Designing a nanobody against PAI 1

How can a binder cover a surface where acidic, basic and oily side chains lie close together? It has to shield the oily ones from water while finding partners for any charges it buries. That is the problem posed by this site on protease synthase and sporulation negative regulatory protein PAI 1, from Bacteroidota. All structures and binding outcomes here are computer predictions, not measurements.

Target sequence: MIVSFPHIETKQQITLLCEMASVIWKEAYRDLLSPAQIAYMLDLFFNPSVVDNQISEEHYVYHFITADGITAGFFGVQPRLKENSLFLSKIYLLQKFRGKGLFGQAMHKIIGIARENGLPVIRLQVNKNNTVAINAYIRSGFYIAGSDVFDIGSGYVMDDYIMEYVISR

Starting nanobody: QVQLAETGGGLVQPGGARTLSCAASESISRTYDLGWYRQAPGKPRELVAEITSYGRTFYGDSLKGRFTISRDNAANTVNLQMNNLAPEDTALYYCNAKLLSQYGNYDYWGQGTQVTVSS

The two are predicted to dock like this:
Amino acid sequence: MIVSFPHIETKQQITLLCEMASVIWKEAYRDLLSPAQIAYMLDLFFNPSVVDNQISEEHYVYHFITADGITAGFFGVQPRLKENSLFLSKIYLLQKFRGKGLFGQAMHKIIGIARENGLPVIRLQVNKNNTVAINAYIRSGFYIAGSDVFDIGSGYVMDDYIMEYVISR
Amino acid sequence: QVQLAETGGGLVQPGGARTLSCAASESISRTYDLGWYRQAPGKPRELVAEITSYGRTFYGDSLKGRFTISRDNAANTVNLQMNNLAPEDTALYYCNAKLLSQYGNYDYWGQGTQVTVSS
Repeated sequence: MIVSFPHIETKQQITLLCEMASVIWKEAYRDLLSPAQIAYMLDLFFNPSVVDNQISEEHYVYHFITADGITAGFFGVQPRLKENSLFLSKIYLLQKFRGKGLFGQAMHKIIGIARENGLPVIRLQVNKNNTVAINAYIRSGFYIAGSDVFDIGSGYVMDDYIMEYVISR
Repeated sequence: QVQLAETGGGLVQPGGARTLSCAASESISRTYDLGWYRQAPGKPRELVAEITSYGRTFYGDSLKGRFTISRDNAANTVNLQMNNLAPEDTALYYCNAKLLSQYGNYDYWGQGTQVTVSS
């Protein structure tokens, strides 16, 4: 299986990213979030203009995850130089591509990005009820560093763990 | 939601020292970047000191190592130790807490405490 991580840069690629996010979220968060909250958050985070602004103005870097030339998912990271960390904002795989080692290979790529930027820590937020994702991060070497409740507007909150991975040499 | 309250301001003699303290209305988690800013009359607000969630510190250029920021997560406070104060340090000092998250950036400010260095 040949795995690659093409940069997401064009409007067509951003549109595909947002369409994939919609499919993945409706499946993955079905039992964690209400349909109304899923719709709200998809519009908030996976609107093509929002993603385009993240790339152009907020220093986000997005990559597809491809397996044998087929787009299987994507991830998004943000170097936060002031915080001396790489923020892992998003990592998602289509359901049929899960359990094939792609998550681990994407994580290895993300760790490489942190090293290339001289960033000693990768940080992410994950909902406390998303035990599947939490366990995947723990297996990758992340630990729970804290928790917080995030007000995301419209009366919705996200009660998350903050997880960290320390880059070792 | 974090609410911030500054204490420790007042009148001080030139060359004197002062510690400002900022108390949060709820736990300050390690995910917040905490800071002190100041604003003299007719001037823009400027960075005095910042301490990130990982303990990195940043200071305004004009401070020349006279100020030290620290955080005490057990006491829910961020402190600013100010030494060798001069009349140009006279300002309203604001506590700040920033949270950068995937859901947006949150930016909380205190009401400020006045520090006046006599001329």

Residues are numbered sequentially along each chain, without an antibody numbering scheme. Replacements are always in the binder, mostly in or beside its three binding loops, CDR1 to CDR3. Each variant is made from, and compared with, the best design so far, called the baseline. The first baseline is the starting nanobody, which has no reliable modelled pose.

1. Problem: Is D33N, in CDR1, expected to increase affinity for the target? Solution: Yes, an increase is expected. The binder now settles into a pose, with N33 resting against target E83 and hydrogen bonding to it. An aspartate there would face another negative charge, so the neutral amide probably removes a repulsion while supplying a hydrogen bond donor. This variant becomes the baseline.

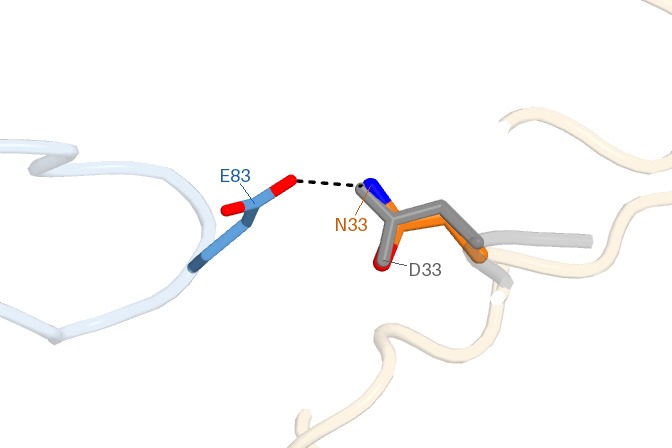
D33N beside target E83, with the old side chain gray, the new one orange and target residues blue. These views use one predicted model apiece and draw its polar contacts as dashes; only those that persist from model to model count as bonds in the text.

2. Problem: With Y32F in CDR1 and Y103R in CDR3, is the binder predicted to become less sticky? Solution: Yes, much less, and the baseline stays. Y32 only grazes target D148, whereas Y103 nestles among target F45, F150, I152 and M158 and hydrogen bonds to target D160. The variant has no dependable pose. Charged arginine seems a poor fit for that oily pocket, although the two replacements cannot be separated.

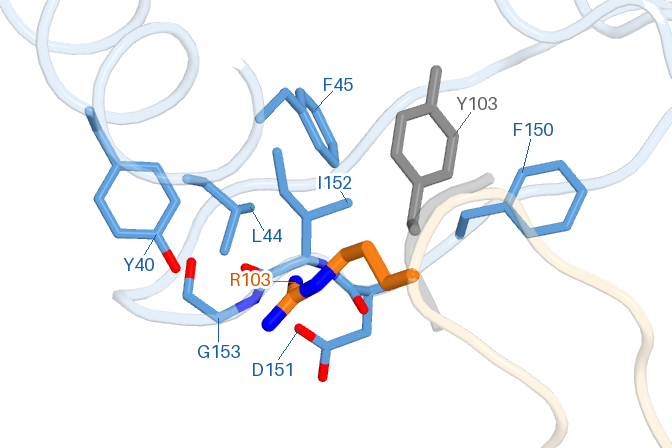
Y103R laid onto the earlier pose, near target F45, F150 and I152.

3. Problem: Evaluate Y32L with Y103F: is the predicted binder better, worse or equivalent? Solution: Far worse, so both are dropped. The model cannot place this variant with confidence. Phenylalanine keeps the ring at 103 but lacks the hydroxyl that bonds to target D160. This suggests that the pocket needs a polar tip as well as a ring, though Y32L may contribute.

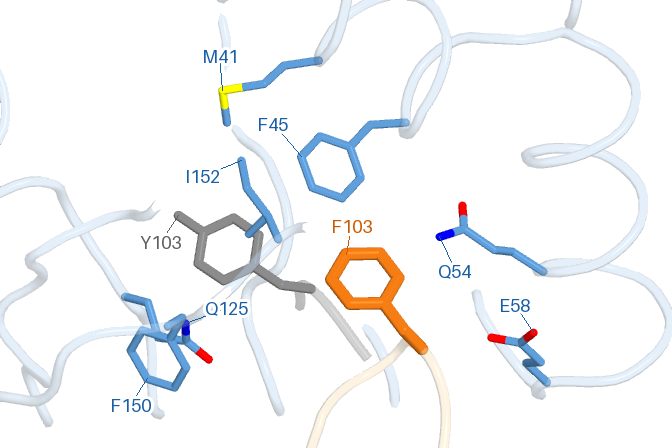
Y103F laid onto the earlier pose, near target M41, F45, F150 and I152.

4. Problem: Weaker or stronger in the model: the binder with S53G in CDR2 and Y103S? Solution: Much weaker, and the baseline holds. No clear pose emerges. Glycine cannot make the side-chain hydrogen bond from S53 to target R123, and serine at 103 is probably too short to fill the pocket or reach target D160. Either loss could matter.

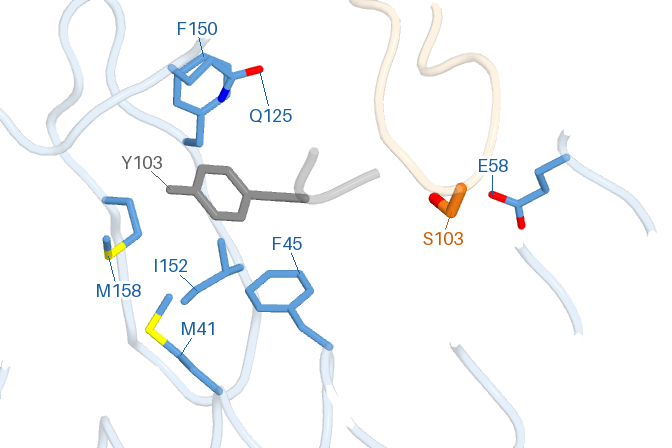
Y103S laid onto the earlier pose, near target F45, F150, I152 and M158.

5. Problem: What is the expected effect on binding of L99V with Y103S, both in CDR3? Solution: They are expected to diminish it greatly, and neither is kept. In the baseline, L99 and Y103 both lean on target F150. Shortening both plausibly strips cover from that ring, and the variant's placement is uncertain.

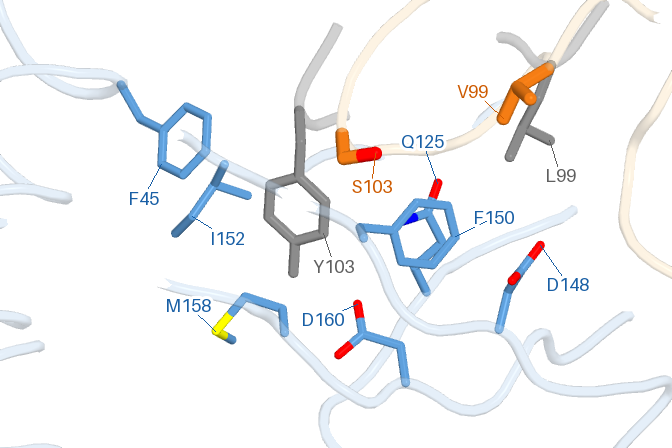
Y103S and L99V laid onto the earlier pose, near target F45, F150 and D160.

6. Problem: Are Y32V in CDR1 and Y54W in CDR2 expected to increase affinity? Solution: No; a decrease is expected, and the baseline stays. Y54 lies against target V121, where the larger tryptophan may not fit. Y32 has little target contact but could help shape its own loop. With no trustworthy pose for the variant, both explanations remain open.

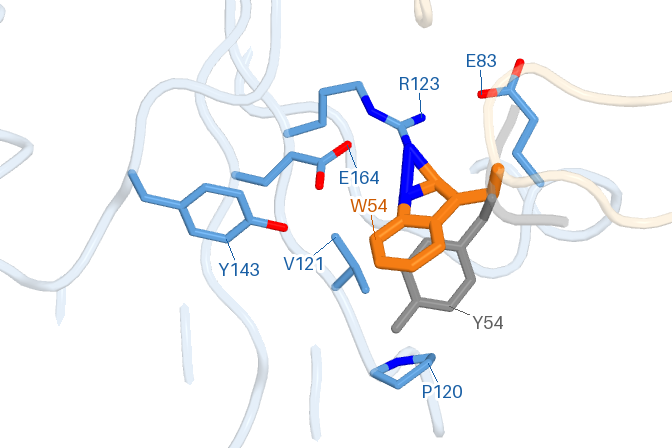
Y54W near target E83, V121, R123 and E164.

7. Problem: With N33D in CDR1 and Q102A in CDR3, does the modelled binder become less sticky? Solution: Yes, and the pair is discarded. Q102 contacts target F87 and Q125, bonding to the latter through its backbone, which alanine could also do. N33D undoes the first replacement and would again set an acid beside target E83. That is the likelier reason the pose becomes unreliable, though this pair does not isolate it.

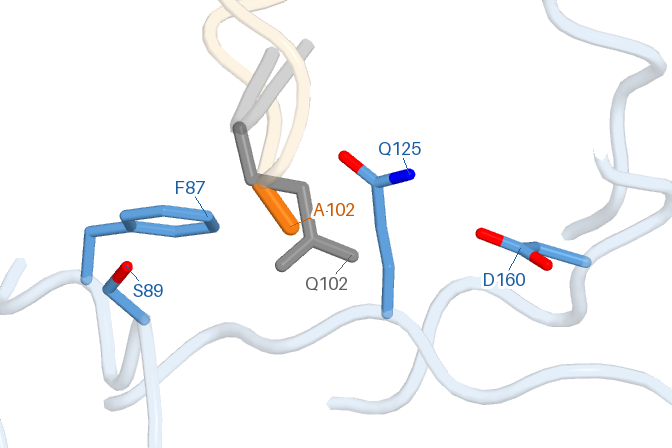
Q102A near target F87, Q125 and D160.

8. Problem: Evaluate F58L, in CDR2: better, worse or equivalent by prediction? Solution: Worse, so F58 stays. Its ring lies against target K82, and with leucine no convincing pose is found. A flat aromatic face probably suits the lysine's carbon chain and positive charge better than a branched side chain does.

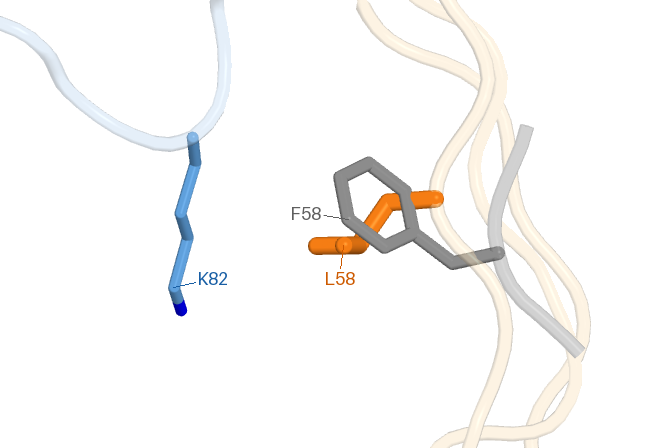
F58L beside target K82.

9. Problem: Is the binder with R56S in CDR2 and Y103R predicted to be weaker or stronger? Solution: Much weaker, leaving the baseline unchanged. R56 hydrogen bonds to the backbone of target L81 and touches target N84, a long reach for serine. Y103R again removes the ring from the pocket, and the pose is unresolved. The severe losses with different partner replacements point toward Y103, although it is never changed alone.

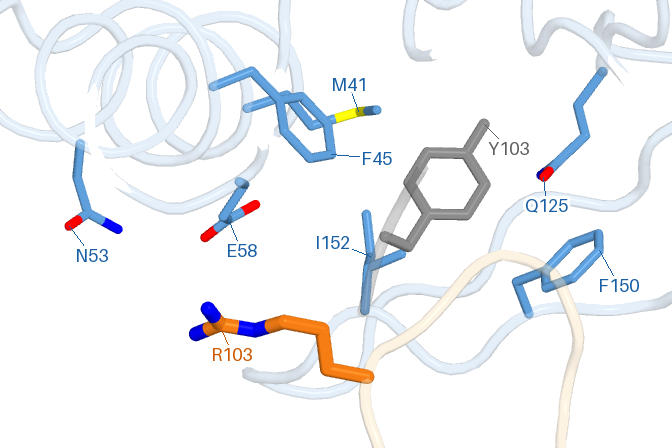
Y103R laid onto the earlier pose, near target M41, F45, F150 and I152.

10. Problem: What effect on binding is expected from T31S in CDR1 with S53N in CDR2? Solution: They are expected to enhance it, and both enter the baseline. T31 rests on target I162, whereas S31 hydrogen bonds to target R123 and D148. N53 gives up serine's bond to R123 and only brushes it and target E83. Binder T52 gains contact with target K82, and Y54 with target S85 and E164, while binder L100 loses a backbone bond to target R80. The loops may seat better overall, but neither replacement can claim the gain alone.

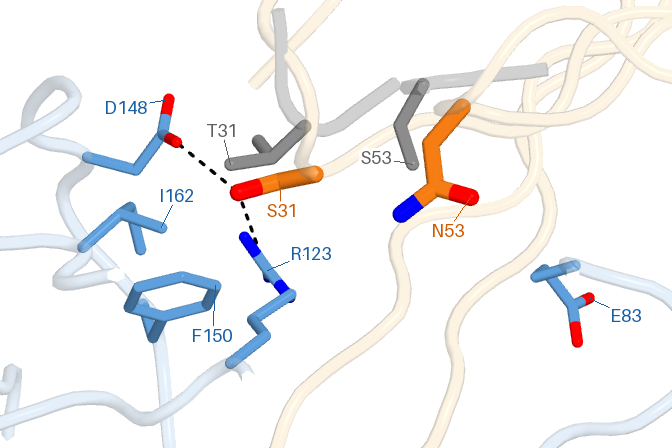
T31S and S53N near target E83, R123, D148 and I162.

11. Problem: Are S31G and R56S expected to increase affinity? Solution: No; a decrease is expected, and neither is kept. Glycine loses the bonds from S31 to target R123 and D148. S56 has no lasting contact, where R56 bonds to the backbone of target L81 and K82. The salt bridge from binder R30 to target E164 also goes. New contacts, including a bond from binder Y32 to target D148, apparently do not compensate.

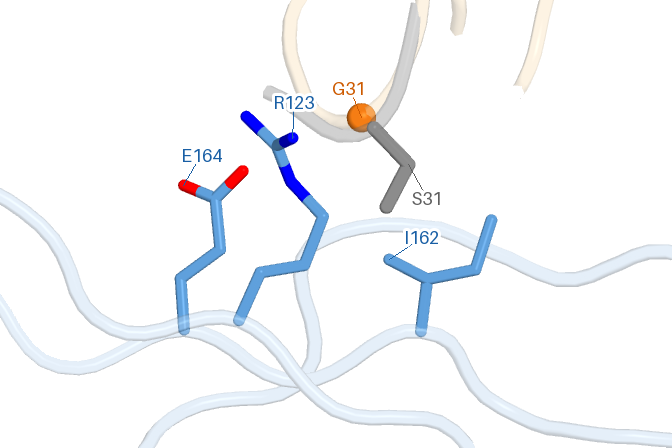
S31G near target R123, I162 and E164, with the old binder laid onto the new pose.

12. Problem: With R30S in CDR1 and N53S in CDR2, is the binder predicted to be less sticky? Solution: Yes, so the baseline stands. S53 recovers its bond to target R123, but S30 cannot form the salt bridge to target E164. Binder S31 also loses its bond to R123, and Y54 its packing against E164. The one restored bond seems not to repay these losses.

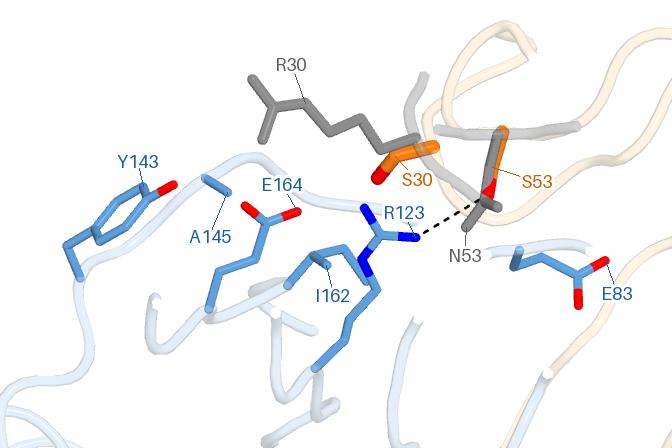
R30S and N53S near target E83, R123, I162 and E164.

13. Problem: Evaluate L100I with S101L, both in CDR3: is the predicted binder better, worse or equivalent? Solution: Far worse, and both are dropped. L100 sits against target E83 and S101 against target F150, but the variant cannot be reliably placed. Leucine might seem a natural partner for F150, yet it may lack room. Isoleucine's branching near the backbone could also disturb the loop.

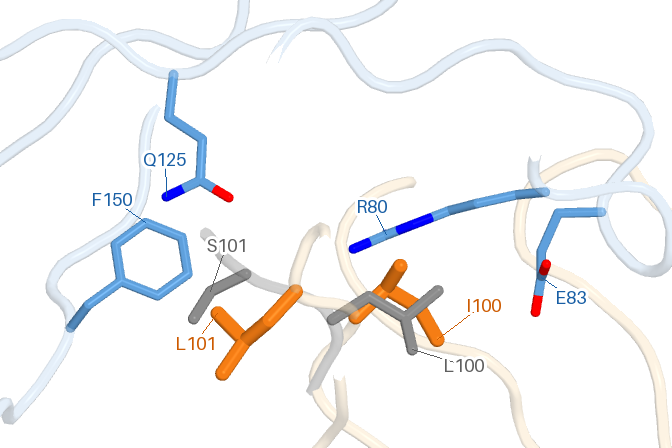
L100I and S101L laid onto the earlier pose, near target R80, E83 and F150.

14. Problem: Weaker or stronger in the model: E50L in CDR2 with S101K? Solution: Much weaker, and the baseline stays. Leucine cannot make the salt bridge from E50 to target K82, while lysine puts a long, charged chain where serine meets target F150. Either could account for the lack of a firm pose.

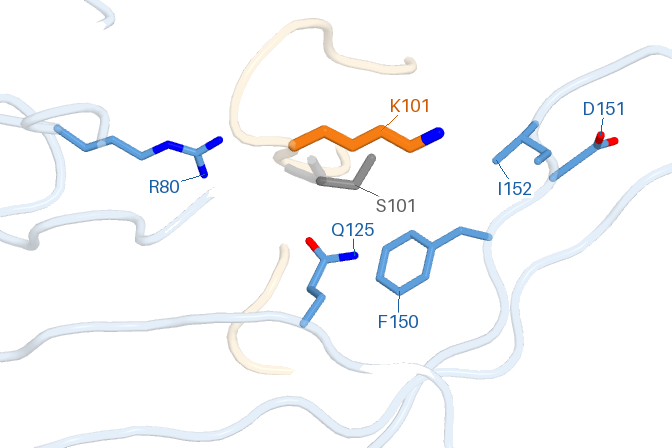
S101K laid onto the earlier pose, near target R80, F150 and I152.

15. Problem: What is the expected effect of S101Y on binding? Solution: It is expected to diminish binding greatly, so S101 stays. This replacement alone is enough to leave the pose in doubt. Leucine, lysine and tyrosine differ in chemistry but are all larger than serine, which suggests that space beside target F150 is tight.

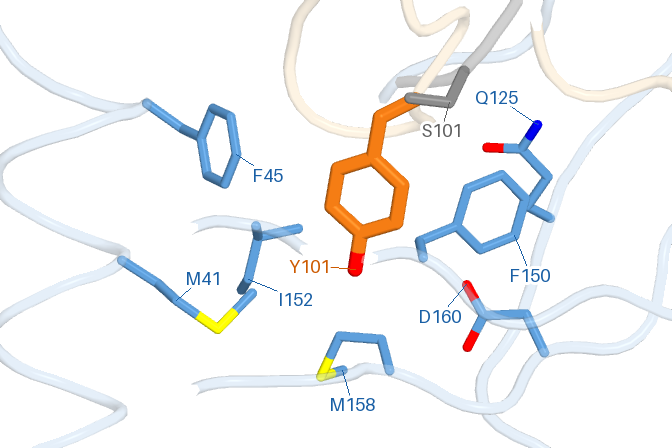
S101Y near target F45, Q125, F150 and I152.

16. Problem: Is Y106V, in CDR3, expected to increase affinity? Solution: Yes, an increase is expected, and V106 joins the baseline. Y106 hydrogen bonds to the backbone of target D151, whereas valine makes no persistent target contact. The contacts do not explain the gain.

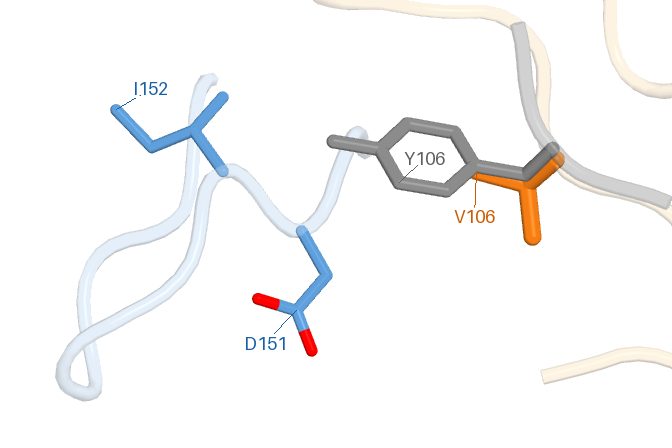
Y106V near target D151 and I152.

17. Problem: With N53E and Y54Q, both in CDR2, does the modelled binder become less sticky? Solution: Yes, much less, and neither is kept. E53 forms a salt bridge with target R123 but also presses close to the negative target E83. Q54 only skims the surface, where Y54 packs against target S85, V121 and E164 and hydrogen bonds to E164. Binder S31 loses its bond to R123 too. Repulsion and lost packing probably outweigh the new charge pair.

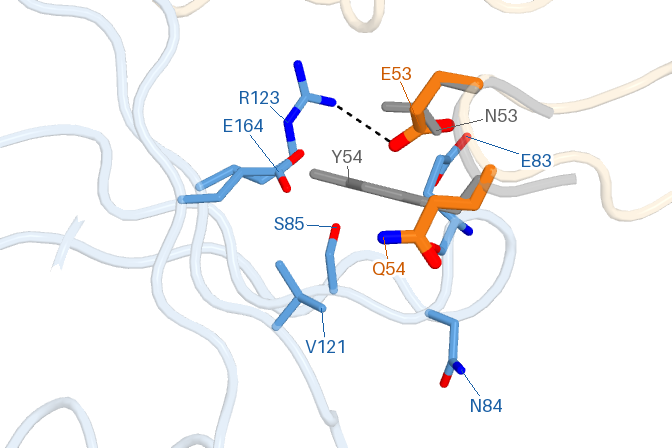
Y54Q and N53E near target E83, S85, V121, R123 and E164.

18. Problem: Evaluate N53L in CDR2 with Q102A in CDR3: better, worse or equivalent by prediction? Solution: Better, and both are kept. L53 packs against target R123, which N53 hardly touches, plausibly using the arginine's carbon chain. A102 retains the contacts with target F87 and Q125, including the backbone bond, so glutamine appears dispensable. Binder Y103 gains target M41, and Y54 trades target S85 and V121 for E83. The salt bridge from binder R30 to target E164 disappears. Credit cannot be divided between the replacements.

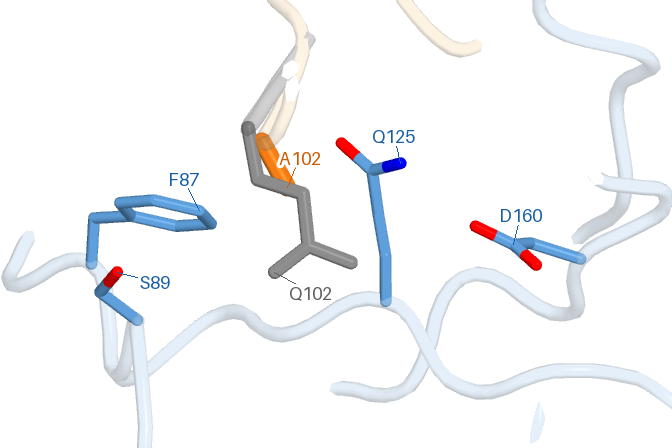
Q102A near target F87, Q125 and D160.

The best design is variant 18, which differs from the start by T31S, D33N, S53L, Q102A and Y106V. It is predicted to bind far better than the starting nanobody, with moderate confidence in the modelled interface.

Final nanobody: QVQLAETGGGLVQPGGARTLSCAASESISRSYNLGWYRQAPGKPRELVAEITLYGRTFYGDSLKGRFTISRDNAANTVNLQMNNLAPEDTALYYCNAKLLSAYGNVDYWGQGTQVTVSS

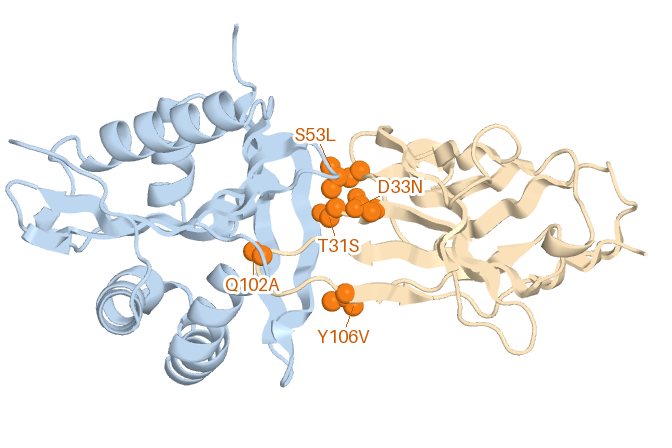
The whole final complex, with the target pale blue, the binder pale orange and side chains that differ from the start as orange spheres.

What does this target want from a binder? In CDR3, the predictions favor tyrosine at 103, with its ring among target M41, F45, F150, I152 and M158 and its hydroxyl at D160. Binder L99 and a small S101 help cover target F150. Alanine suffices at 102, where the backbone bonds to target Q125, and valine is preferred to tyrosine at 106.

On the charged side, the predictions favor neutral hydrogen bonding groups in CDR1: N33 for target E83 and S31 for target D148. In CDR2, binder E50 and aromatic F58 hold target K82, while R56 reaches the backbone of that target loop. Binder L53 lies against target R123, and Y54 bonds to both R123 and E164.

The predictions argue against an acid facing target E83, a bulky side chain at binder position 101 and the loss of the ring at 58. They also disfavor every variant that replaces Y103 or Y54, though that evidence comes only from paired replacements.